Designing a minibinder for a Bradyrhizobium head-tail adaptor protein

The target is a head-tail adaptor protein from Bradyrhizobium, or possibly one domain of it: MTVLLRNTFKAWIDRAPGAPPKLVMVGDVRVPTDGWQARLTRRSPQGINPKILILDVKTQQPGGEAQEAITTILLRYEESPPQDEYGQVMIANGKAEIVVRVCGSN

The starting minibinder is: SFKERLEKLAEEYGQKVLEVDIFKNQSKGTFRVYVAVEFLDENDPNLPPLYFLMDGKSLEELVKKVKEFLEAYQKEYEAKLQ

Computed backbone of the complex, before any changes:
């Protein structure tokens, strides 16, 4: 089973000099074997509250034989410029939902 | 510790570390660090914290990348004050 590692999920507005602001969301998912792939995708349509960005975790298990070695995959999503003034990001994997505040939002 | 090294590094540039988290990807042998710093400017106390994430093959590479990032950020910020 895939497990979202709640304490690793961080969202912020990246305001590096000389670049437009962007929303960054990172976090880890734990998978039971090697060979898994995982990514964050922007849900379409979004929910009714435009201040909450909803991202889905999409995973793909290995197609062949894999070793039983618990593996951690970094998830990263960027949106530049942000499509709204997000205060929160919700991350969902079909079993669990994590909501994190966006640090550095106005 | 690595966190203490980054804290001392940030202080050299007049910045205060708010958070440092480091993660090791054992299968790839790489490291990732998340850093939040309070950017201190007595003339603008409302500046938001600076957040960034760096990847590297070693902890020494990460220290170097953080140093280079903080140096570049400071120079760009000071240039915009003029």
């Amino acid at each position: 089973m895939t497990v979202l590692l709640r304490n690793t999920f961080k969202a912020w507005i990246d305001r590096a000099p000389g670049a437009p602001p962007k929303l960054v969301m990172v976090g880890d998912v734990r998978v039971p074997t090697d060979g898994w792939q995982a990514r964050l995708t922007r849900r379409s349509p979004q929910g009714i509250n435009p201040k909450i960005l909803i991202l889905d975790v999409k995973t793909q298990q290995p197609g062949g034989e894999a070793q039983e070695a618990i593996t951690t995959i970094l998830l990263r999503y960027e949106e530049s410029p942000p499509q709204d003034e997000y205060g929160q990001v919700m991350i969902a994997n079909g079993k669990a939902e994590i909501v994190v505040r966006v640090c550095g939002s106005n | 510790s690595f966190k203490e090294r980054l804290e001392k590094l940030a202080e050299e540039y007049g910045q205060k570390v708010l958070e440092v988290d480091i993660f090791k990807n054992q299968s790839k042998g790489t490291f990732r660090v998340y850093v939040a710093v309070e950017f201190l400017d007595e003339n603008d106390p409302n500046l938001p914290p600076l957040y960034f994430l760096m990847d590297g093959k070693s902890l020494e590479e990460l220290v170097k990348k953080v140093k280079e990032f903080l140096e570049a950020y400071q120079k760009e910020y000071e240039a915009k004050l003029q």

Every structure and every effect on binding here is computed, not measured, and reflects how a structure prediction model judges the interface.

The first design puts glutamate in place of the binder's Tyr73, which sits on the second helix and rests against the target's Pro17. The swap seems to diminish predicted affinity sharply, and the model finds no convincing way to dock the binder. Aromatic rings often stack well on proline, and a flexible, charged side chain is probably a poor substitute. The starting binder remains the parent sequence, meaning the best so far and the one the next swap is made in.

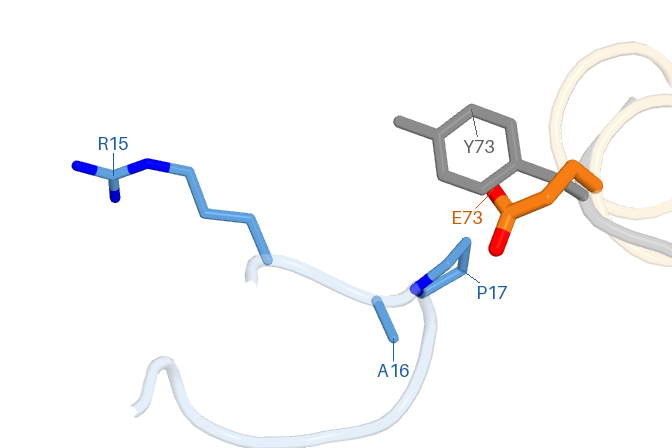
Glutamate (orange) in place of Tyr73 (gray), overlaid on the parent's pose, with target residues Arg15, Ala16 and Pro17 in blue. Dashes in these pictures mark polar contacts in a single prediction; the text follows the consensus of the predictions, so the two can differ.

Next comes glutamate in place of Tyr51, on the binder's third strand, where the ring lies against the target's Trp12 and Cys103. Compared with the parent sequence, this design is predicted to be far worse. No reliable complex emerges, perhaps because the swap removes a broad ring and brings a charge up to a largely nonpolar patch.

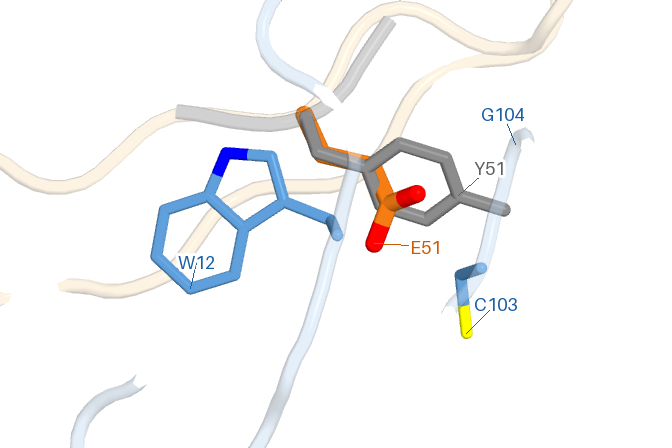
Glutamate in place of Tyr51, overlaid on the parent's pose, with target Trp12, Cys103 and Gly104.

Another design tries valine in place of the binder's Tyr73, the partner of target Pro17. For this target, the swap is computed to be strongly unfavorable, and the binder's placement is uncertain. Taken with the glutamate result, this suggests that a nonpolar side chain is not enough, and that the ring's reach or flat face matters.

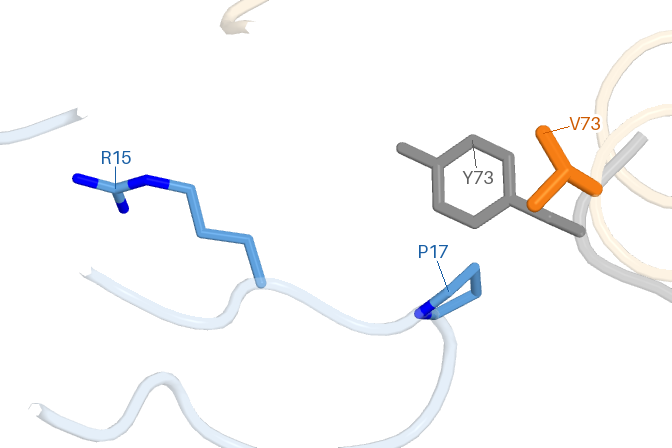
Valine in place of Tyr73, overlaid on the parent's pose, with target Arg15 and Pro17.

On the binder's second strand, Arg32 forms a salt bridge with the target's Asp28 and leans on its Leu74. Methionine in place of Arg32 seems to cut modelled affinity steeply, leaving no trustworthy binding arrangement. Methionine keeps much of arginine's length but cannot pair with an acid, which may be the problem.

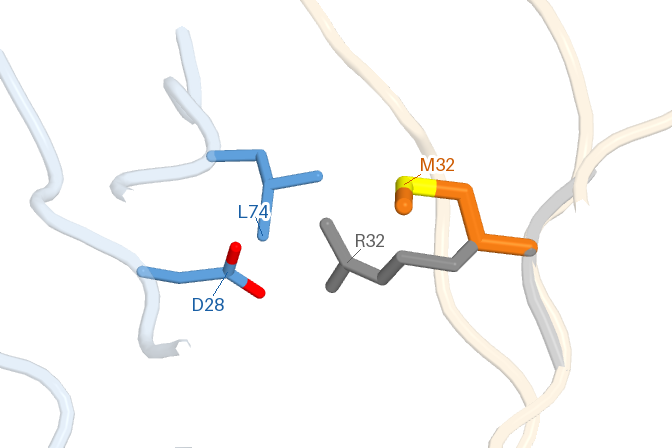
Methionine in place of Arg32, overlaid on the parent's pose, with target Asp28 and Leu74.

Valine in place of Arg32 changes the same contacts with target Asp28 and Leu74. Against the parent sequence, the prediction is far worse, and the model cannot settle on a complex. Valine generally suits a strand, but it has no polar group for the aspartate and is probably too short to cover the leucine.

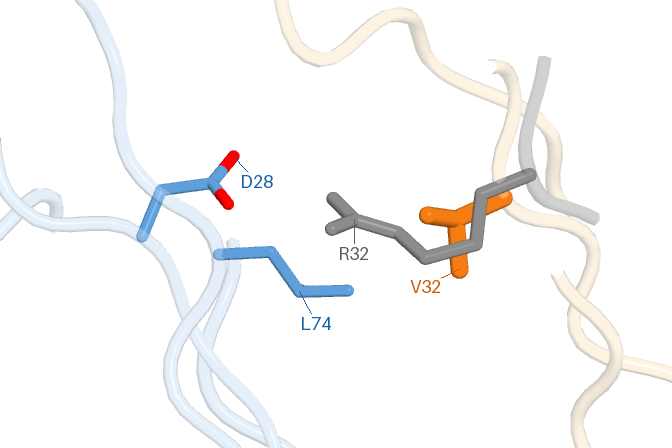
Valine in place of Arg32, with target Asp28 and Leu74.

Tyrosine in place of Arg32 offers target Asp28 and Leu74 a ring tipped with a hydroxyl. The swap is predicted to be unfavorable, though less so than methionine or valine. A large side chain with a polar end may replace part of what arginine does, but the docking is too uncertain to confirm that.

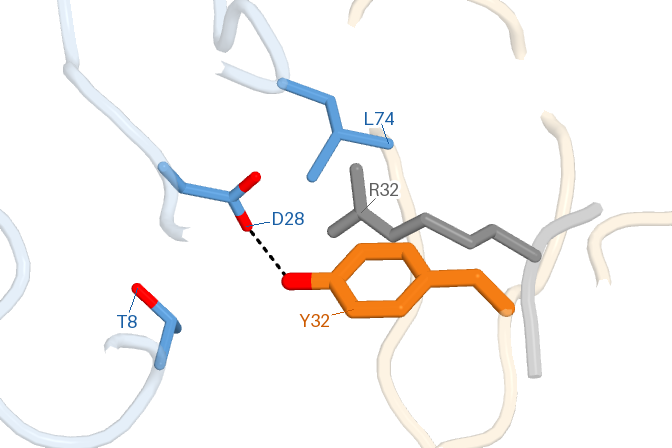
Tyrosine in place of Arg32, with target Thr8, Asp28 and Leu74.

The next design has glutamate in place of Asp55, a residue on the binder's third strand with no consistent hold on the target. This seems to enhance predicted affinity, so Glu55 joins the parent sequence. Glutamate carries the same charge one carbon farther out, but it makes no lasting target contact either, and the contacts do not explain the gain.

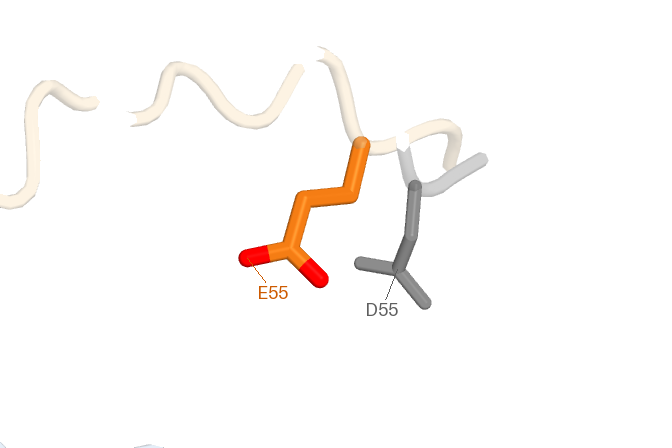
Glutamate in place of Asp55, with no target residue near enough to draw.

With Glu55 present, tyrosine again goes in place of the binder's Arg32, which still pairs with target Asp28 and touches Leu74. The design is predicted to be worse than its parent. This time the contacts can be read: Tyr32 hydrogen bonds to Asp28 and lies against Leu74. Elsewhere, the binder's Asn25 lets go of target Thr72 while its Ser27 gains a backbone hydrogen bond there, among other shifts. In this setting, the new bonds may not repay the lost salt bridge.

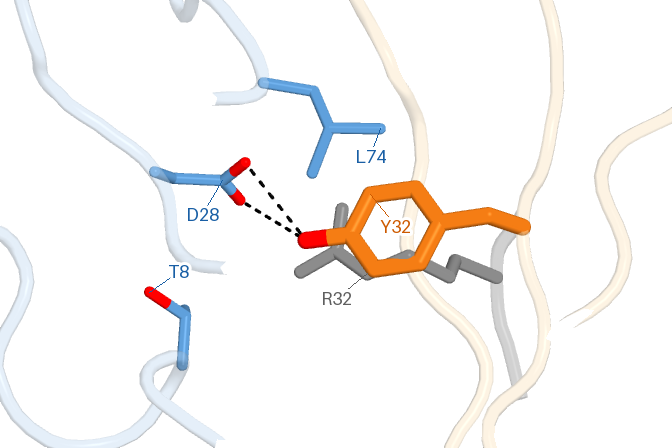
Tyrosine in place of Arg32, shown beside target Thr8, Asp28 and Leu74.

On the binder's first strand, Asp21 both presses against the target's Lys10 and forms a salt bridge with it. Glutamate in place of Asp21 has essentially no predicted effect, and the parent keeps aspartate. The salt bridge survives without the close packing, which suggests that charge counts for more than length here.

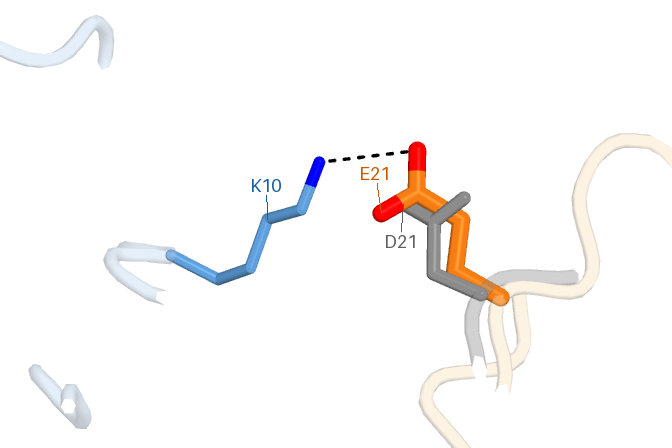
Glutamate in place of Asp21, with target Lys10.

Arginine in place of Phe69 alters a position on the binder's second helix that has no regular contact with the target. The swap seems to raise modelled affinity and is carried forward. Arg69 donates a hydrogen bond to the backbone of target Arg15, something phenylalanine cannot do, and this added grip on the loop is a plausible source of the gain.

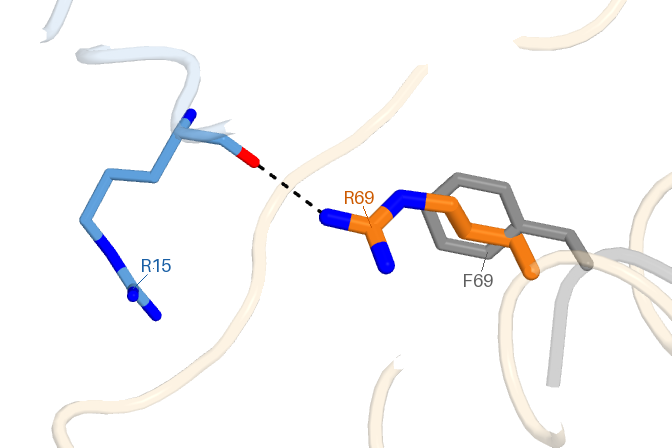
Arginine in place of Phe69, with target Arg15.

The following design puts asparagine in place of the binder's Tyr51, which now covers target Trp12, Cys103 and Gly104. It is computed to be far worse than the parent sequence. Asn51 still touches Trp12 and makes a backbone hydrogen bond to it, but no longer reaches the other two. As with glutamate, a smaller polar side chain appears unable to stand in for the ring.

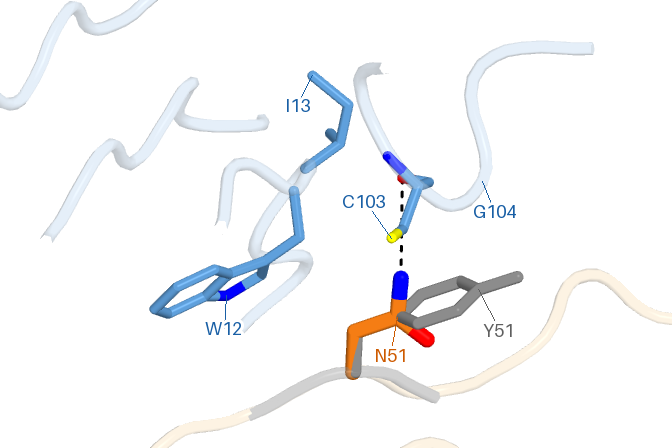
Asparagine in place of Tyr51, with target Trp12, Ile13, Cys103 and Gly104.

Phe23, on the binder's first strand, sits against the target's Thr8. Glutamine in place of Phe23 is predicted to be about neutral and is not kept. Gln23 only grazes target Asn7 and Thr8, so the ring's contact probably contributes little in this parent.

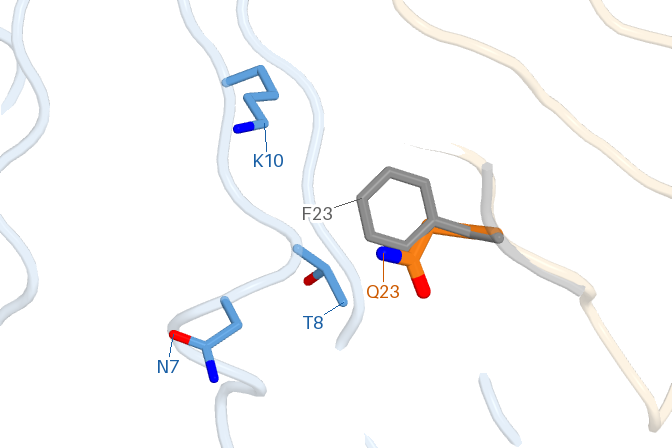
Glutamine in place of Phe23, with target Asn7, Thr8 and Lys10.

Valine in place of Phe52 changes a residue on the binder's third strand that just brushes target Trp12 and Asp14. The swap seems to diminish predicted affinity greatly. Val52 has no persistent target contact, and the binder's Arg69 loses its hydrogen bond to target Arg15. So little direct contact hardly accounts for so large a drop; the phenylalanine may instead support the binder's own fold.

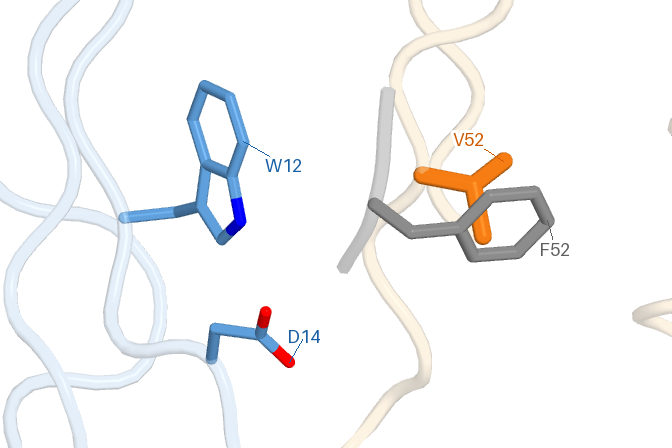
Valine in place of Phe52, with target Trp12 and Asp14.

In a binder loop, Pro48 makes glancing contact with the target's Arg15. Glutamine in place of Pro48 is modelled as roughly equivalent to the parent sequence, so proline stays. Gln48 only skims target Arg15 and Asn106, as might be expected of a tolerant position at the rim. The binder's Arg69 loses its hydrogen bond here too, so that loss alone is unlikely to explain the Val52 result.

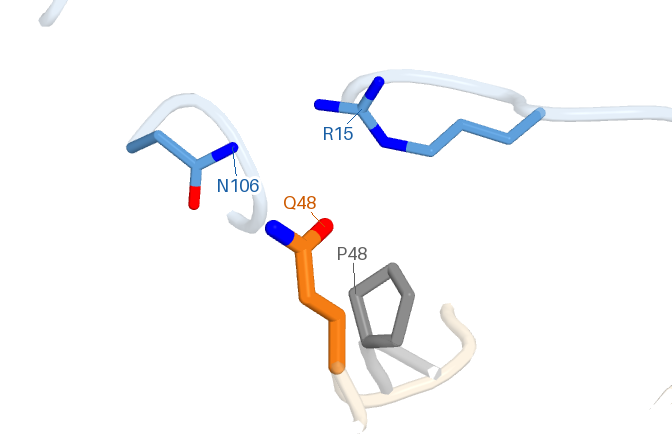
Glutamine in place of Pro48, with target Arg15 and Asn106.

Tyrosine in place of Arg32 now enters a parent carrying both Glu55 and Arg69, where Arg32 still meets target Asp28 and Leu74. Here the swap is predicted to be favorable, and it is kept. Tyr32 gives up the salt bridge and settles against target Leu74 and Arg76. The binder's Arg69 trades its backbone hydrogen bond for a salt bridge with target Asp14 and contact with Ala16. Binder Phe23 reaches target Lys10, while binder Asn25 and Ser27 lose their hydrogen bonds to target Thr72. Only Arg69 distinguishes this design from the previous Tyr32 version, so the tyrosine's benefit appears to depend on it, perhaps through a small shift in how the binder sits.

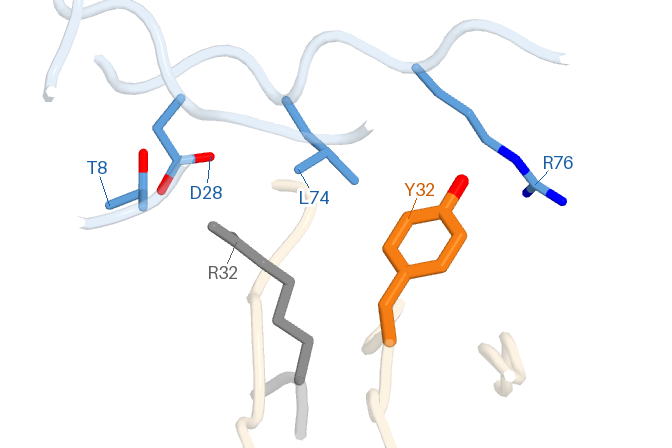
Tyrosine in place of Arg32, with target Thr8, Asp28, Leu74 and Arg76.

On the binder's first strand, Asn25 now has no stable partner on the target. Aspartate in place of Asn25 seems to enhance computed affinity and is retained. Asp25 lies against target Leu74 and hydrogen bonds to its backbone. Next door, binder Gln26 pairs backbone to backbone with target Thr72, and binder Glu55 gains a salt bridge with target Arg76. A carboxylate is a good acceptor for a backbone NH, and it may help align the binder along this target strand.

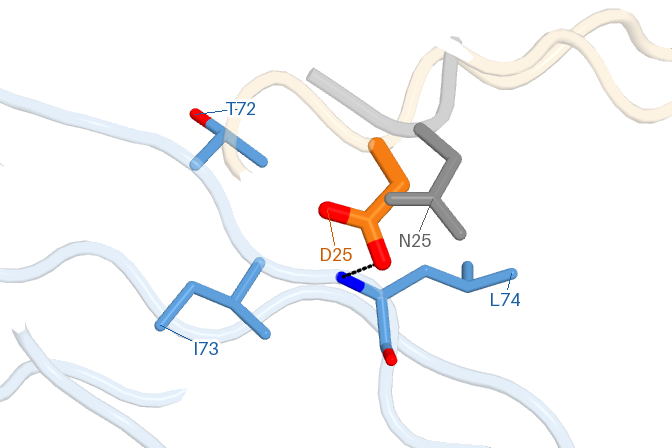
Aspartate in place of Asn25, with target Thr72, Ile73 and Leu74.

The top-ranked design in the series therefore carries Asp25, Tyr32, Glu55 and Arg69. It is predicted to be far better than the starting binder, with a confidently modelled interface. Its sequence is: SFKERLEKLAEEYGQKVLEVDIFKDQSKGTFYVYVAVEFLDENDPNLPPLYFLMEGKSLEELVKKVKERLEAYQKEYEAKLQ

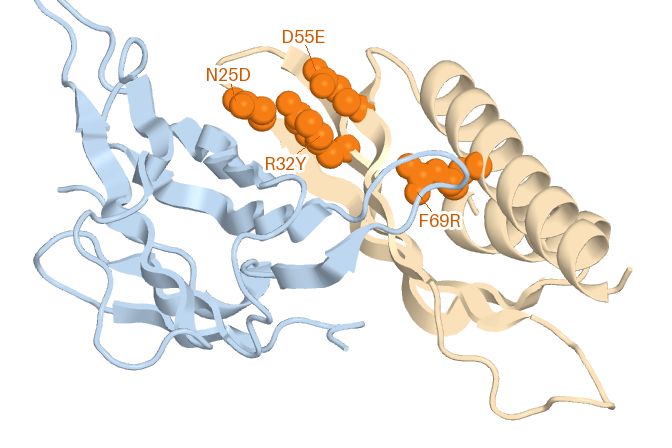
The whole final complex, with the target in pale blue, the binder in pale orange and the side chains that differ from the start as orange spheres.

For this target, the predictions favor aromatic rings at two binder positions: Tyr51 over the target's Trp12, Cys103 and Gly104, and Tyr73 against its Pro17. They also favor keeping binder Phe52, despite its slight contact. Every smaller or charged replacement tried at these three positions carries a large predicted cost. The binder's Tyr34 and Leu53 also touch target Trp12, though neither is varied.

Around that core, the predictions favor complementary polar groups on the binder: an acid of either length at position 21, joining Glu19 opposite target Lys10; arginine at 69 near target Asp14; glutamate at 55, within reach of target Arg76; and aspartate at 25 beside the backbone of target Leu74. At binder position 32 they disfavor methionine and valine, and prefer tyrosine to arginine only with Arg69 present. Positions 23 and 48 accept glutamine where it is tried, with little predicted gain or loss.